User: The target is a TrkA family protein.

Target sequence: MLATHAPSPSRTDVLICLDNQQIASRISSLLSQQGLTVAAIPTADLQEWFDPTGCHLVVTHTAMIGDVRRRLNLPVVNIETFIFERPDHVTEGAARQFDGNAFVKRIFSVMNGTQRRAAE

Starting nanobody, numbered sequentially: QVQLQESGGGLVQPGGSLRLSCAASGSISNMLEIGWYRQPPGKQREWVATIGLFGTLTYADSVKGRFAISRDNAKNTVYLQMNDLKPEDTAVYYCNAMGLFSESWGQGTQVTVSS

The predicted pose of the binder on its target:
Amino acid sequence: MLATHAPSPSRTDVLICLDNQQIASRISSLLSQQGLTVAAIPTADLQEWFDPTGCHLVVTHTAMIGDVRRRLNLPVVNIETFIFERPDHVTEGAARQFDGNAFVKRIFSVMNGTQRRAAE
Amino acid sequence: QVQLQESGGGLVQPGGSLRLSCAASGSISNMLEIGWYRQPPGKQREWVATIGLFGTLTYADSVKGRFAISRDNAKNTVYLQMNDLKPEDTAVYYCNAMGLFSESWGQGTQVTVSS
Repeated sequence: MLATHAPSPSRTDVLICLDNQQIASRISSLLSQQGLTVAAIPTADLQEWFDPTGCHLVVTHTAMIGDVRRRLNLPVVNIETFIFERPDHVTEGAARQFDGNAFVKRIFSVMNGTQRRAAE
Repeated sequence: QVQLQESGGGLVQPGGSLRLSCAASGSISNMLEIGWYRQPPGKQREWVATIGLFGTLTYADSVKGRFAISRDNAKNTVYLQMNDLKPEDTAVYYCNAMGLFSESWGQGTQVTVSS
């Protein structure tokens, strides 16, 4: 597991809380290419994770939304809402795709909302 | 699950140019990264160039200014224009596409830079 420690000086833009290490790594790379500082933890580490400041949102999946909101009180982006399957019955069930464009746009939309609230 | 097929390799003199093509069996517009890697004789595979989901182009220092990556989403094809080729560029070149759920590699195309 290649979990990223919280960067010094305590600034993490996005926390990824997912158990699939490859998916977490690929999401981390995508967001880092957009200039974001990203940390990733498995779901088992959620209760012990502490972000002193700077985290704007958490990326996770449906089963963890409740636990994340109770633990961190941060906006949550559900990765599953950006995963779609091809409706074409000719294509086998391995046709899951990911709308990375929409996902990244949602990340920045949530971050803008979080920054406005924090400035109040 | 996308299948990739490289073409355009060959023998070229130092200072020459080649354009590699990578044809994909399906849509590449949702890939997180698409790029080129190379494996020089007797060495590990090394990264060459990547085009990201939003079009950001990145290059290894050894090829910066000489190579240019591009893509044509309508043709599901990625290109590597290689200029000012050097003997050190001799390698098998591989196309790579990374989606959220899987990663695909082509079979490779040989580039040999020799007089």

Reply: All structures and binding effects here are inferred by computation, not observed in experiments.

User: The first step is binder L100→S in CDR3. The leucine packs against target I23, I27 and F98, and its backbone hydrogen-bonds to target R26. How would this change engagement?

Reply: Predicted engagement weakens sharply, and no reliable pose emerges. Serine is probably too small and polar to fill that hydrophobic site.

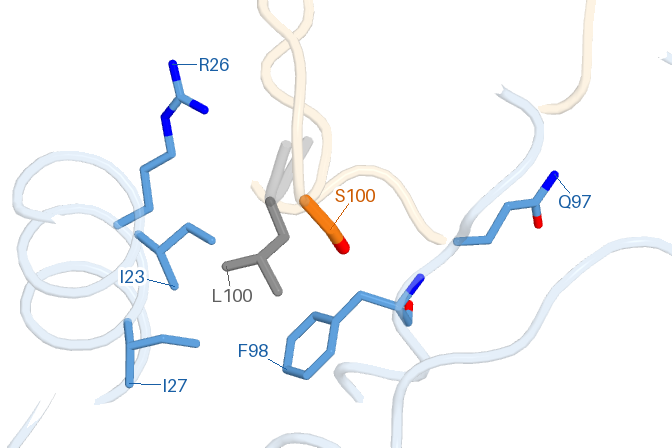
L100→S overlaid on the parent pose near target I23, I27 and F98, with the old side chain gray, the new one orange and target residues blue. Throughout, dashed lines are the polar contacts of just the one model drawn; only those that persist from model to model count as bonds in the text.

User: Binder L32, in CDR1, rests on target R26 and F98. Is L32→G tighter or looser than the parent sequence?

Reply: Much looser in the prediction, with no dependable placement. Glycine removes the packing side chain and may also loosen the loop.

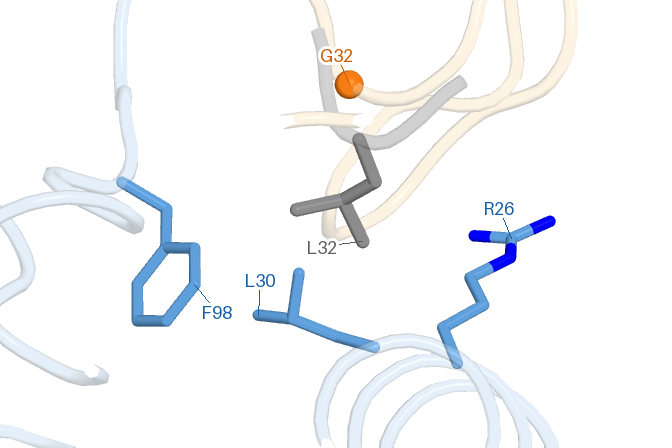
L32→G overlaid on the parent pose near target R26 and F98.

User: Binder E33 hydrogen-bonds to target S29 and Q33, while binder S102 grazes target R26. Do E33→Q and S102→T together improve recognition?

Reply: Yes, predicted recognition improves, and this becomes the parent sequence. The glutamine only brushes target S29 and Q33, and the threonine still just grazes R26. These contacts don't explain the gain, and neither mutation can be credited alone.

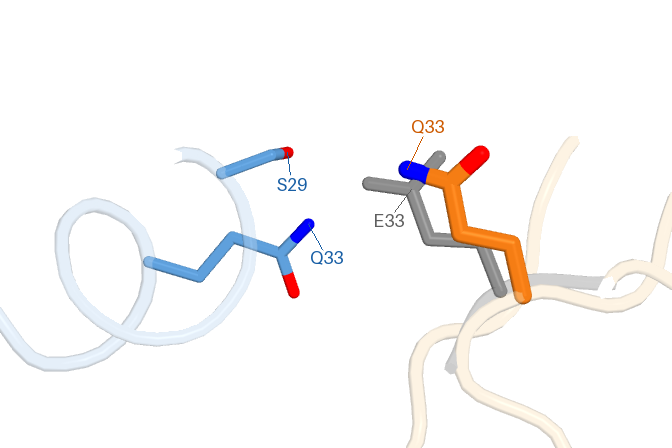
E33→Q beside target S29 and Q33.

User: Is binder L100→F, at the leucine lying against target I23, I27 and F98, an upgrade?

Reply: No, it's a large predicted downgrade. Phenylalanine keeps those contacts, and binder F101 gains a backbone hydrogen bond to target R26. However, binder G99 loses its own bond to R26, and binder L32 leaves target F98. The bulkier ring seems to displace its neighbors.

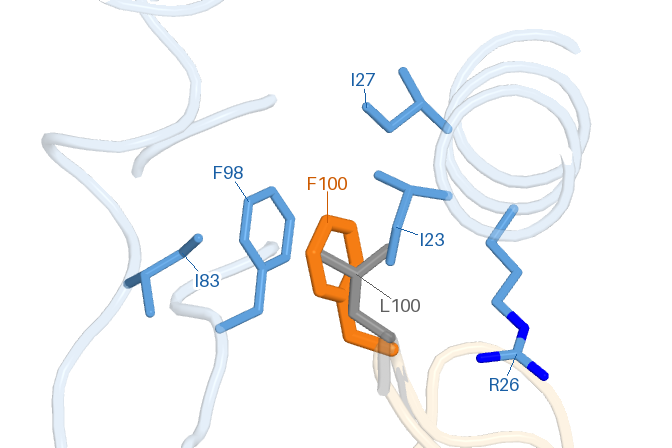
L100→F among target I23, R26, I27 and F98.

User: Binder M98 leans on target R26, and binder F101 on target I23, I83 and R96. What would M98→E with F101→G do to engagement?

Reply: It is expected to weaken greatly, and the pose becomes uncertain. Glutamate could in principle pair with arginine, but losing two hydrophobic side chains likely matters more. This step can't separate their effects.

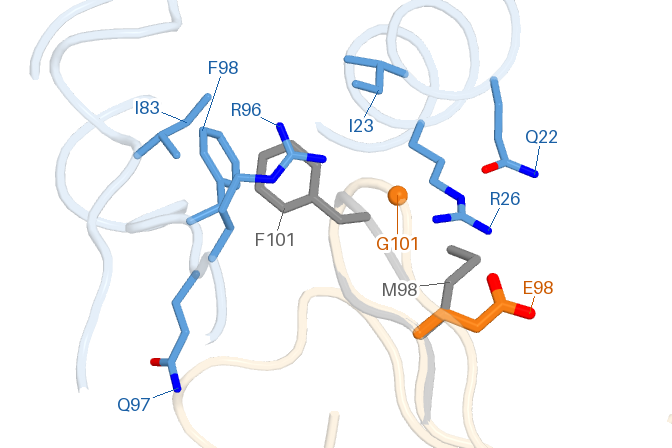
M98→E and F101→G overlaid on the parent pose near target I23, R26, I83 and R96.

User: Binder S27, in CDR1, just reaches target R86. Does S27→G bind more tightly or more loosely?

Reply: Neither; predicted affinity roughly matches the parent sequence, which keeps its serine. Glycine also skims target R86, suggesting that the hydroxyl contributes little.

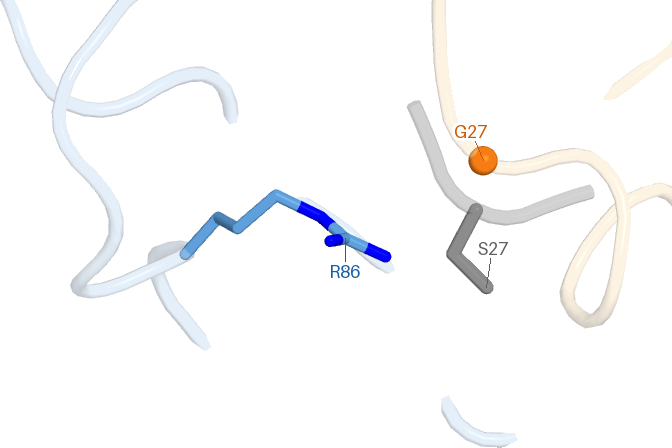
S27→G near target R86.

User: Does binder F101→G alone, removing the ring that meets target I23, I83 and R96, improve recognition?

Reply: No, computed recognition is far worse, with no trustworthy pose. This mutation is damaging even without M98→E, so the ring probably serves as a hydrophobic anchor.

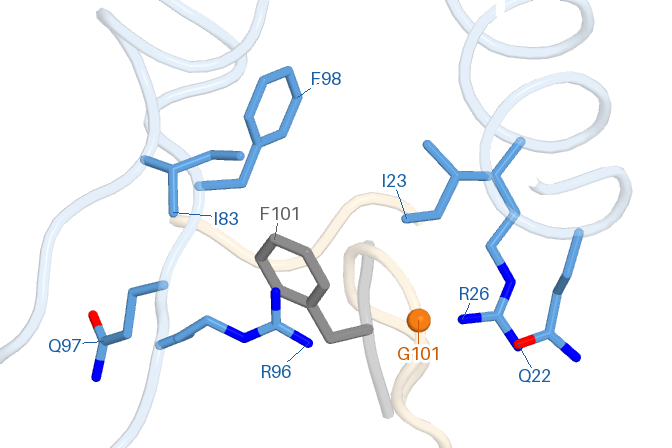
F101→G overlaid on the parent pose near target I23, I83 and R96.

User: The backbone of binder G99 hydrogen-bonds to target R26. Is G99→R an upgrade?

Reply: No, it's a predicted downgrade. The bond survives, so the contacts offer no clear cause. Arginine may strain the loop or bring positive charge too near target R26.

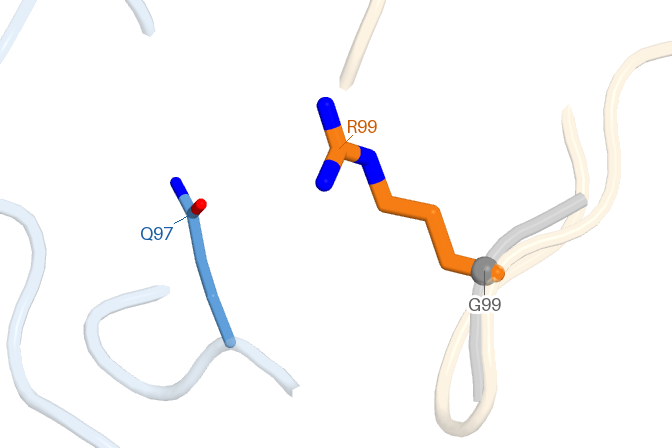
G99→R near target Q97.

User: Binder S27 skims target R86, and binder L32 sits on target F98. How would S27→Y plus L32→Y affect engagement?

Reply: Modelled engagement drops steeply, with no convincing pose. Tyrosine may be too bulky for the leucine's place, though either mutation could be responsible.

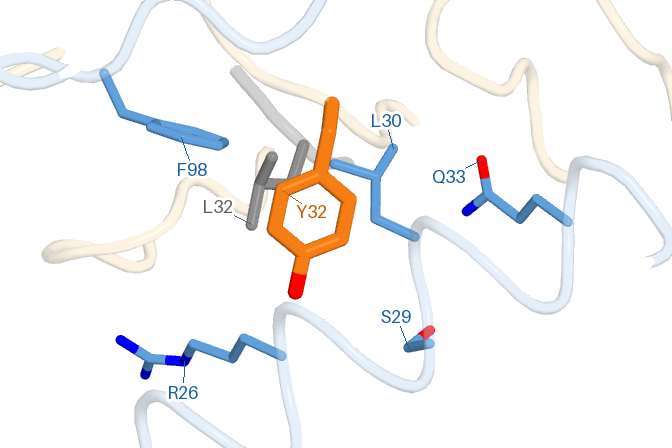
L32→Y near target R26, L30 and F98.

User: Now take binder L32→Y with G99→R, changing the residues that pack on target F98 and bond to target R26, respectively. Tighter or looser?

Reply: Far looser by prediction, and the binder finds no reliable position. G99→R alone costs less, which suggests that the tyrosine adds to the harm.

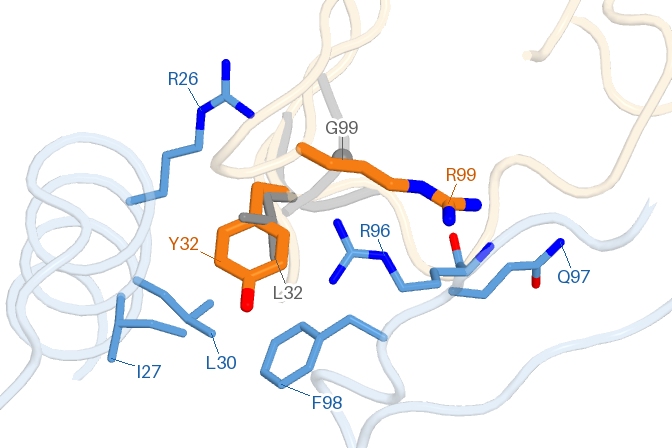
L32→Y and G99→R overlaid on the parent pose near target R26, Q97 and F98.

User: Binder N30, in CDR1, lightly touches target F84, Q97, F98 and D99. Does N30→S improve recognition?

Reply: No, predicted recognition is essentially unaffected, and the parent sequence stays. Serine brushes only target Q97 and F98, so the asparagine's other light contacts appear dispensable.

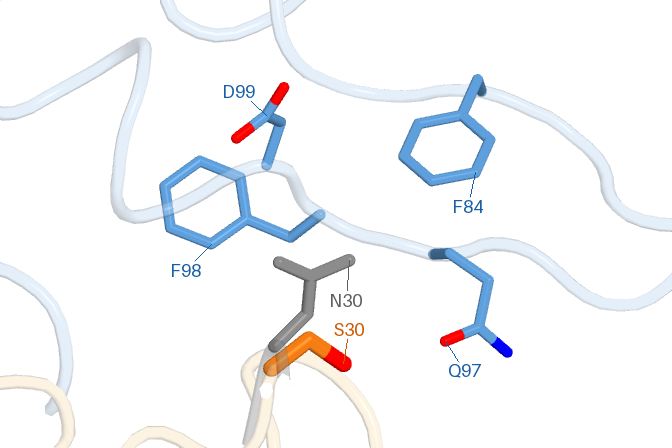
N30→S near target F84, Q97, F98 and D99.

User: Is binder F101→Q, replacing the ring against target I23, I83 and R96, an upgrade?

Reply: No, it's computed to be a major downgrade, without a credible pose. Glutamine offers some bulk, but its polar amide is probably a poor partner for the two isoleucines.

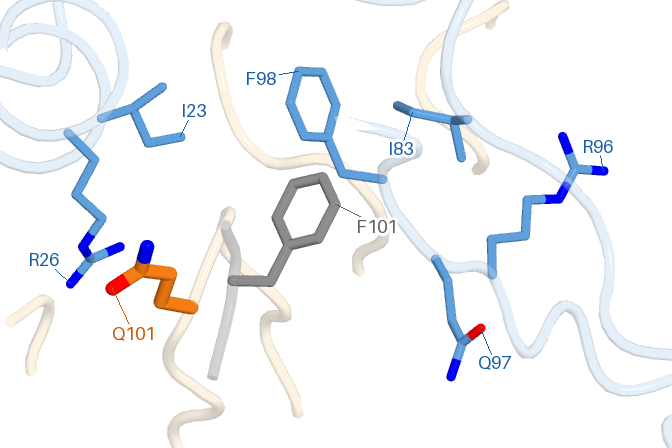
F101→Q near target I23, I83 and R96.

User: How would binder N30→Y change engagement, given the asparagine's faint contacts with target F84, Q97, F98 and D99?

Reply: It strengthens predicted engagement and enters the parent sequence. Tyrosine packs against target F84 and D99. Its broad ring likely covers a surface that asparagine and serine can scarcely reach.

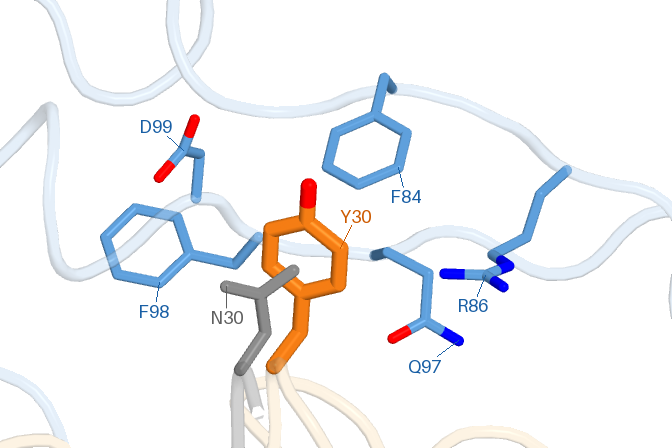
N30→Y beside target F84 and D99.

User: Binder Y30 lies on target F84 and D99, and binder F54, in CDR2, on target L30, Q34, N101 and V104. Is Y30→R with F54→L tighter or looser?

Reply: Neither; expected affinity is about the same, so neither mutation is kept. Arginine packs on target F84 and forms a salt bridge with D99. Leucine loses target L30 but retains the other three, while binder L32 gains packing on target R26. Both swaps may be tolerated, or their effects may cancel.

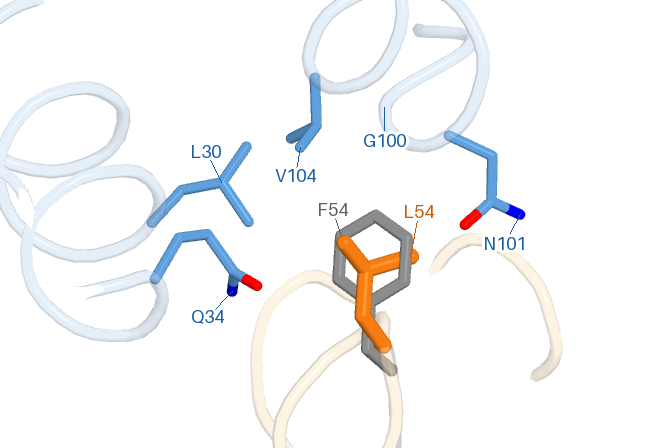
F54→L near target L30, Q34, N101 and V104.

User: Does binder L100→Q, at the leucine contacting target I23, I27 and F98, improve recognition?

Reply: No, predicted recognition worsens greatly, and no pose is dependable. Glutamine is near leucine in size but polar. Taken with serine and phenylalanine, this suggests the site needs both hydrophobicity and the right shape.

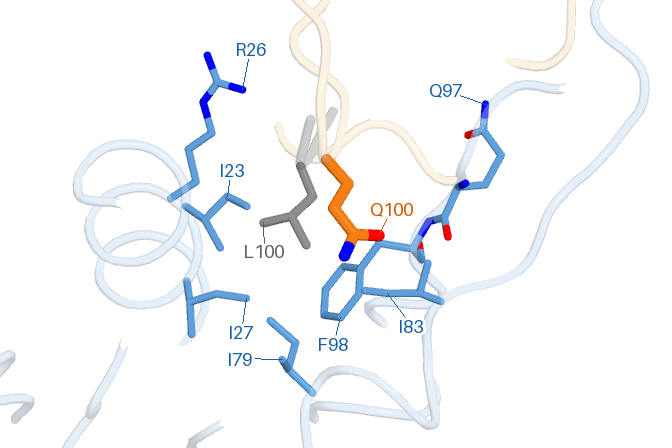
L100→Q overlaid on the parent pose near target I23, I27 and F98.

User: Binder I34 has no consistent target contact, while binder F54 meets target L30, Q34, N101 and V104. Is I34→L with F54→L an upgrade?

Reply: Yes, it's a predicted upgrade, and both join the parent sequence. Binder L34 still makes no lasting contact, and L54 keeps target Q34, N101 and V104. Binder L32 gains packing on target R26, while binder Q3 leaves target V90. A subtle repositioning of the loops might help, but neither mutation is tested alone.

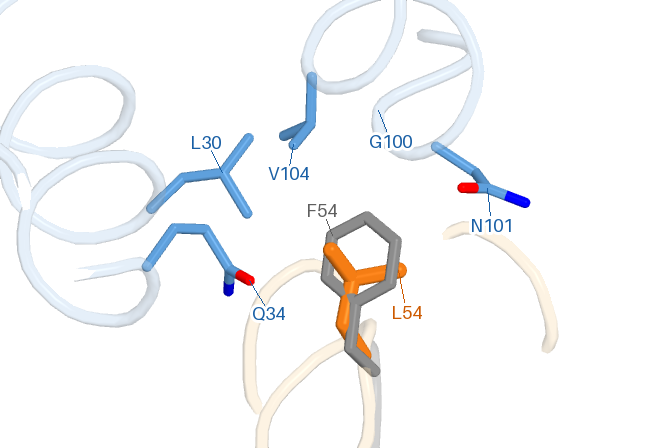
F54→L beside target L30, Q34, N101 and V104.

User: Binder L32 now packs against target R26 and F98. What would L32→Q do to engagement?

Reply: Computed engagement weakens markedly. Glutamine only grazes target R26, L30 and F98. Like glycine, it apparently can't reproduce leucine's snug nonpolar fit.

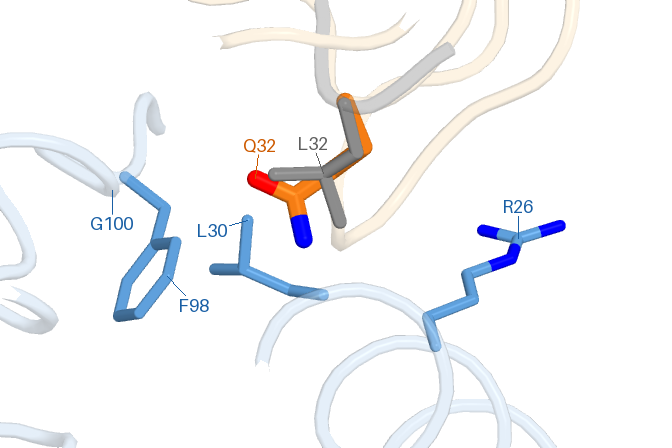
L32→Q near target R26, L30 and F98.

User: Binder G99 still bonds to target R26 through its backbone. In this parent sequence, is G99→R tighter or looser?

Reply: Much looser in the prediction, a larger setback than before. The bond again persists, so strain or charge repulsion remains only a possible explanation.

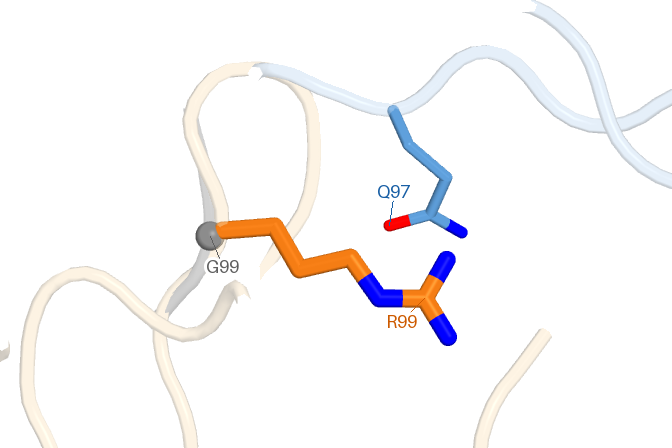
G99→R beside target Q97.

User: Which design comes out best overall?

Reply: The one carrying N30→Y, E33→Q, I34→L, F54→L and S102→T. It is predicted to bind far better than the start, with a confidently modelled interface.

Its sequence is: QVQLQESGGGLVQPGGSLRLSCAASGSISYMLQLGWYRQPPGKQREWVATIGLLGTLTYADSVKGRFAISRDNAKNTVYLQMNDLKPEDTAVYYCNAMGLFTESWGQGTQVTVSS

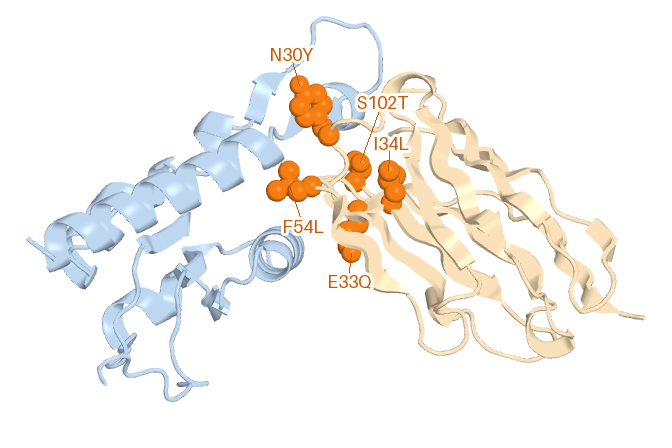
The final complex, with the target pale blue, the binder pale orange and side chains that differ from the start as orange spheres.

User: What does this target want from a binder?

Reply: The predictions favor a hydrophobic core of three binder residues: L100 against target I23, I27 and F98, F101 against target I23, I83 and R96, and L32 against target R26 and F98. Target R26 also hydrogen-bonds with the backbones of binder G99 and L100, and packs against binder M98.

Around that core, they favor a large side chain at binder position 30 to reach target F84 and D99, with tyrosine the best supported. In CDR2, binder L53 covers target L30 and G100, while leucine or phenylalanine at 54 meets target Q34, N101 and V104. Binder Q33, L34, L54 and T102 have support only as parts of paired mutations.

The predictions argue against small or polar replacements at binder positions 32, 100 and 101, phenylalanine at 100, arginine at 99, and probably tyrosine at 32.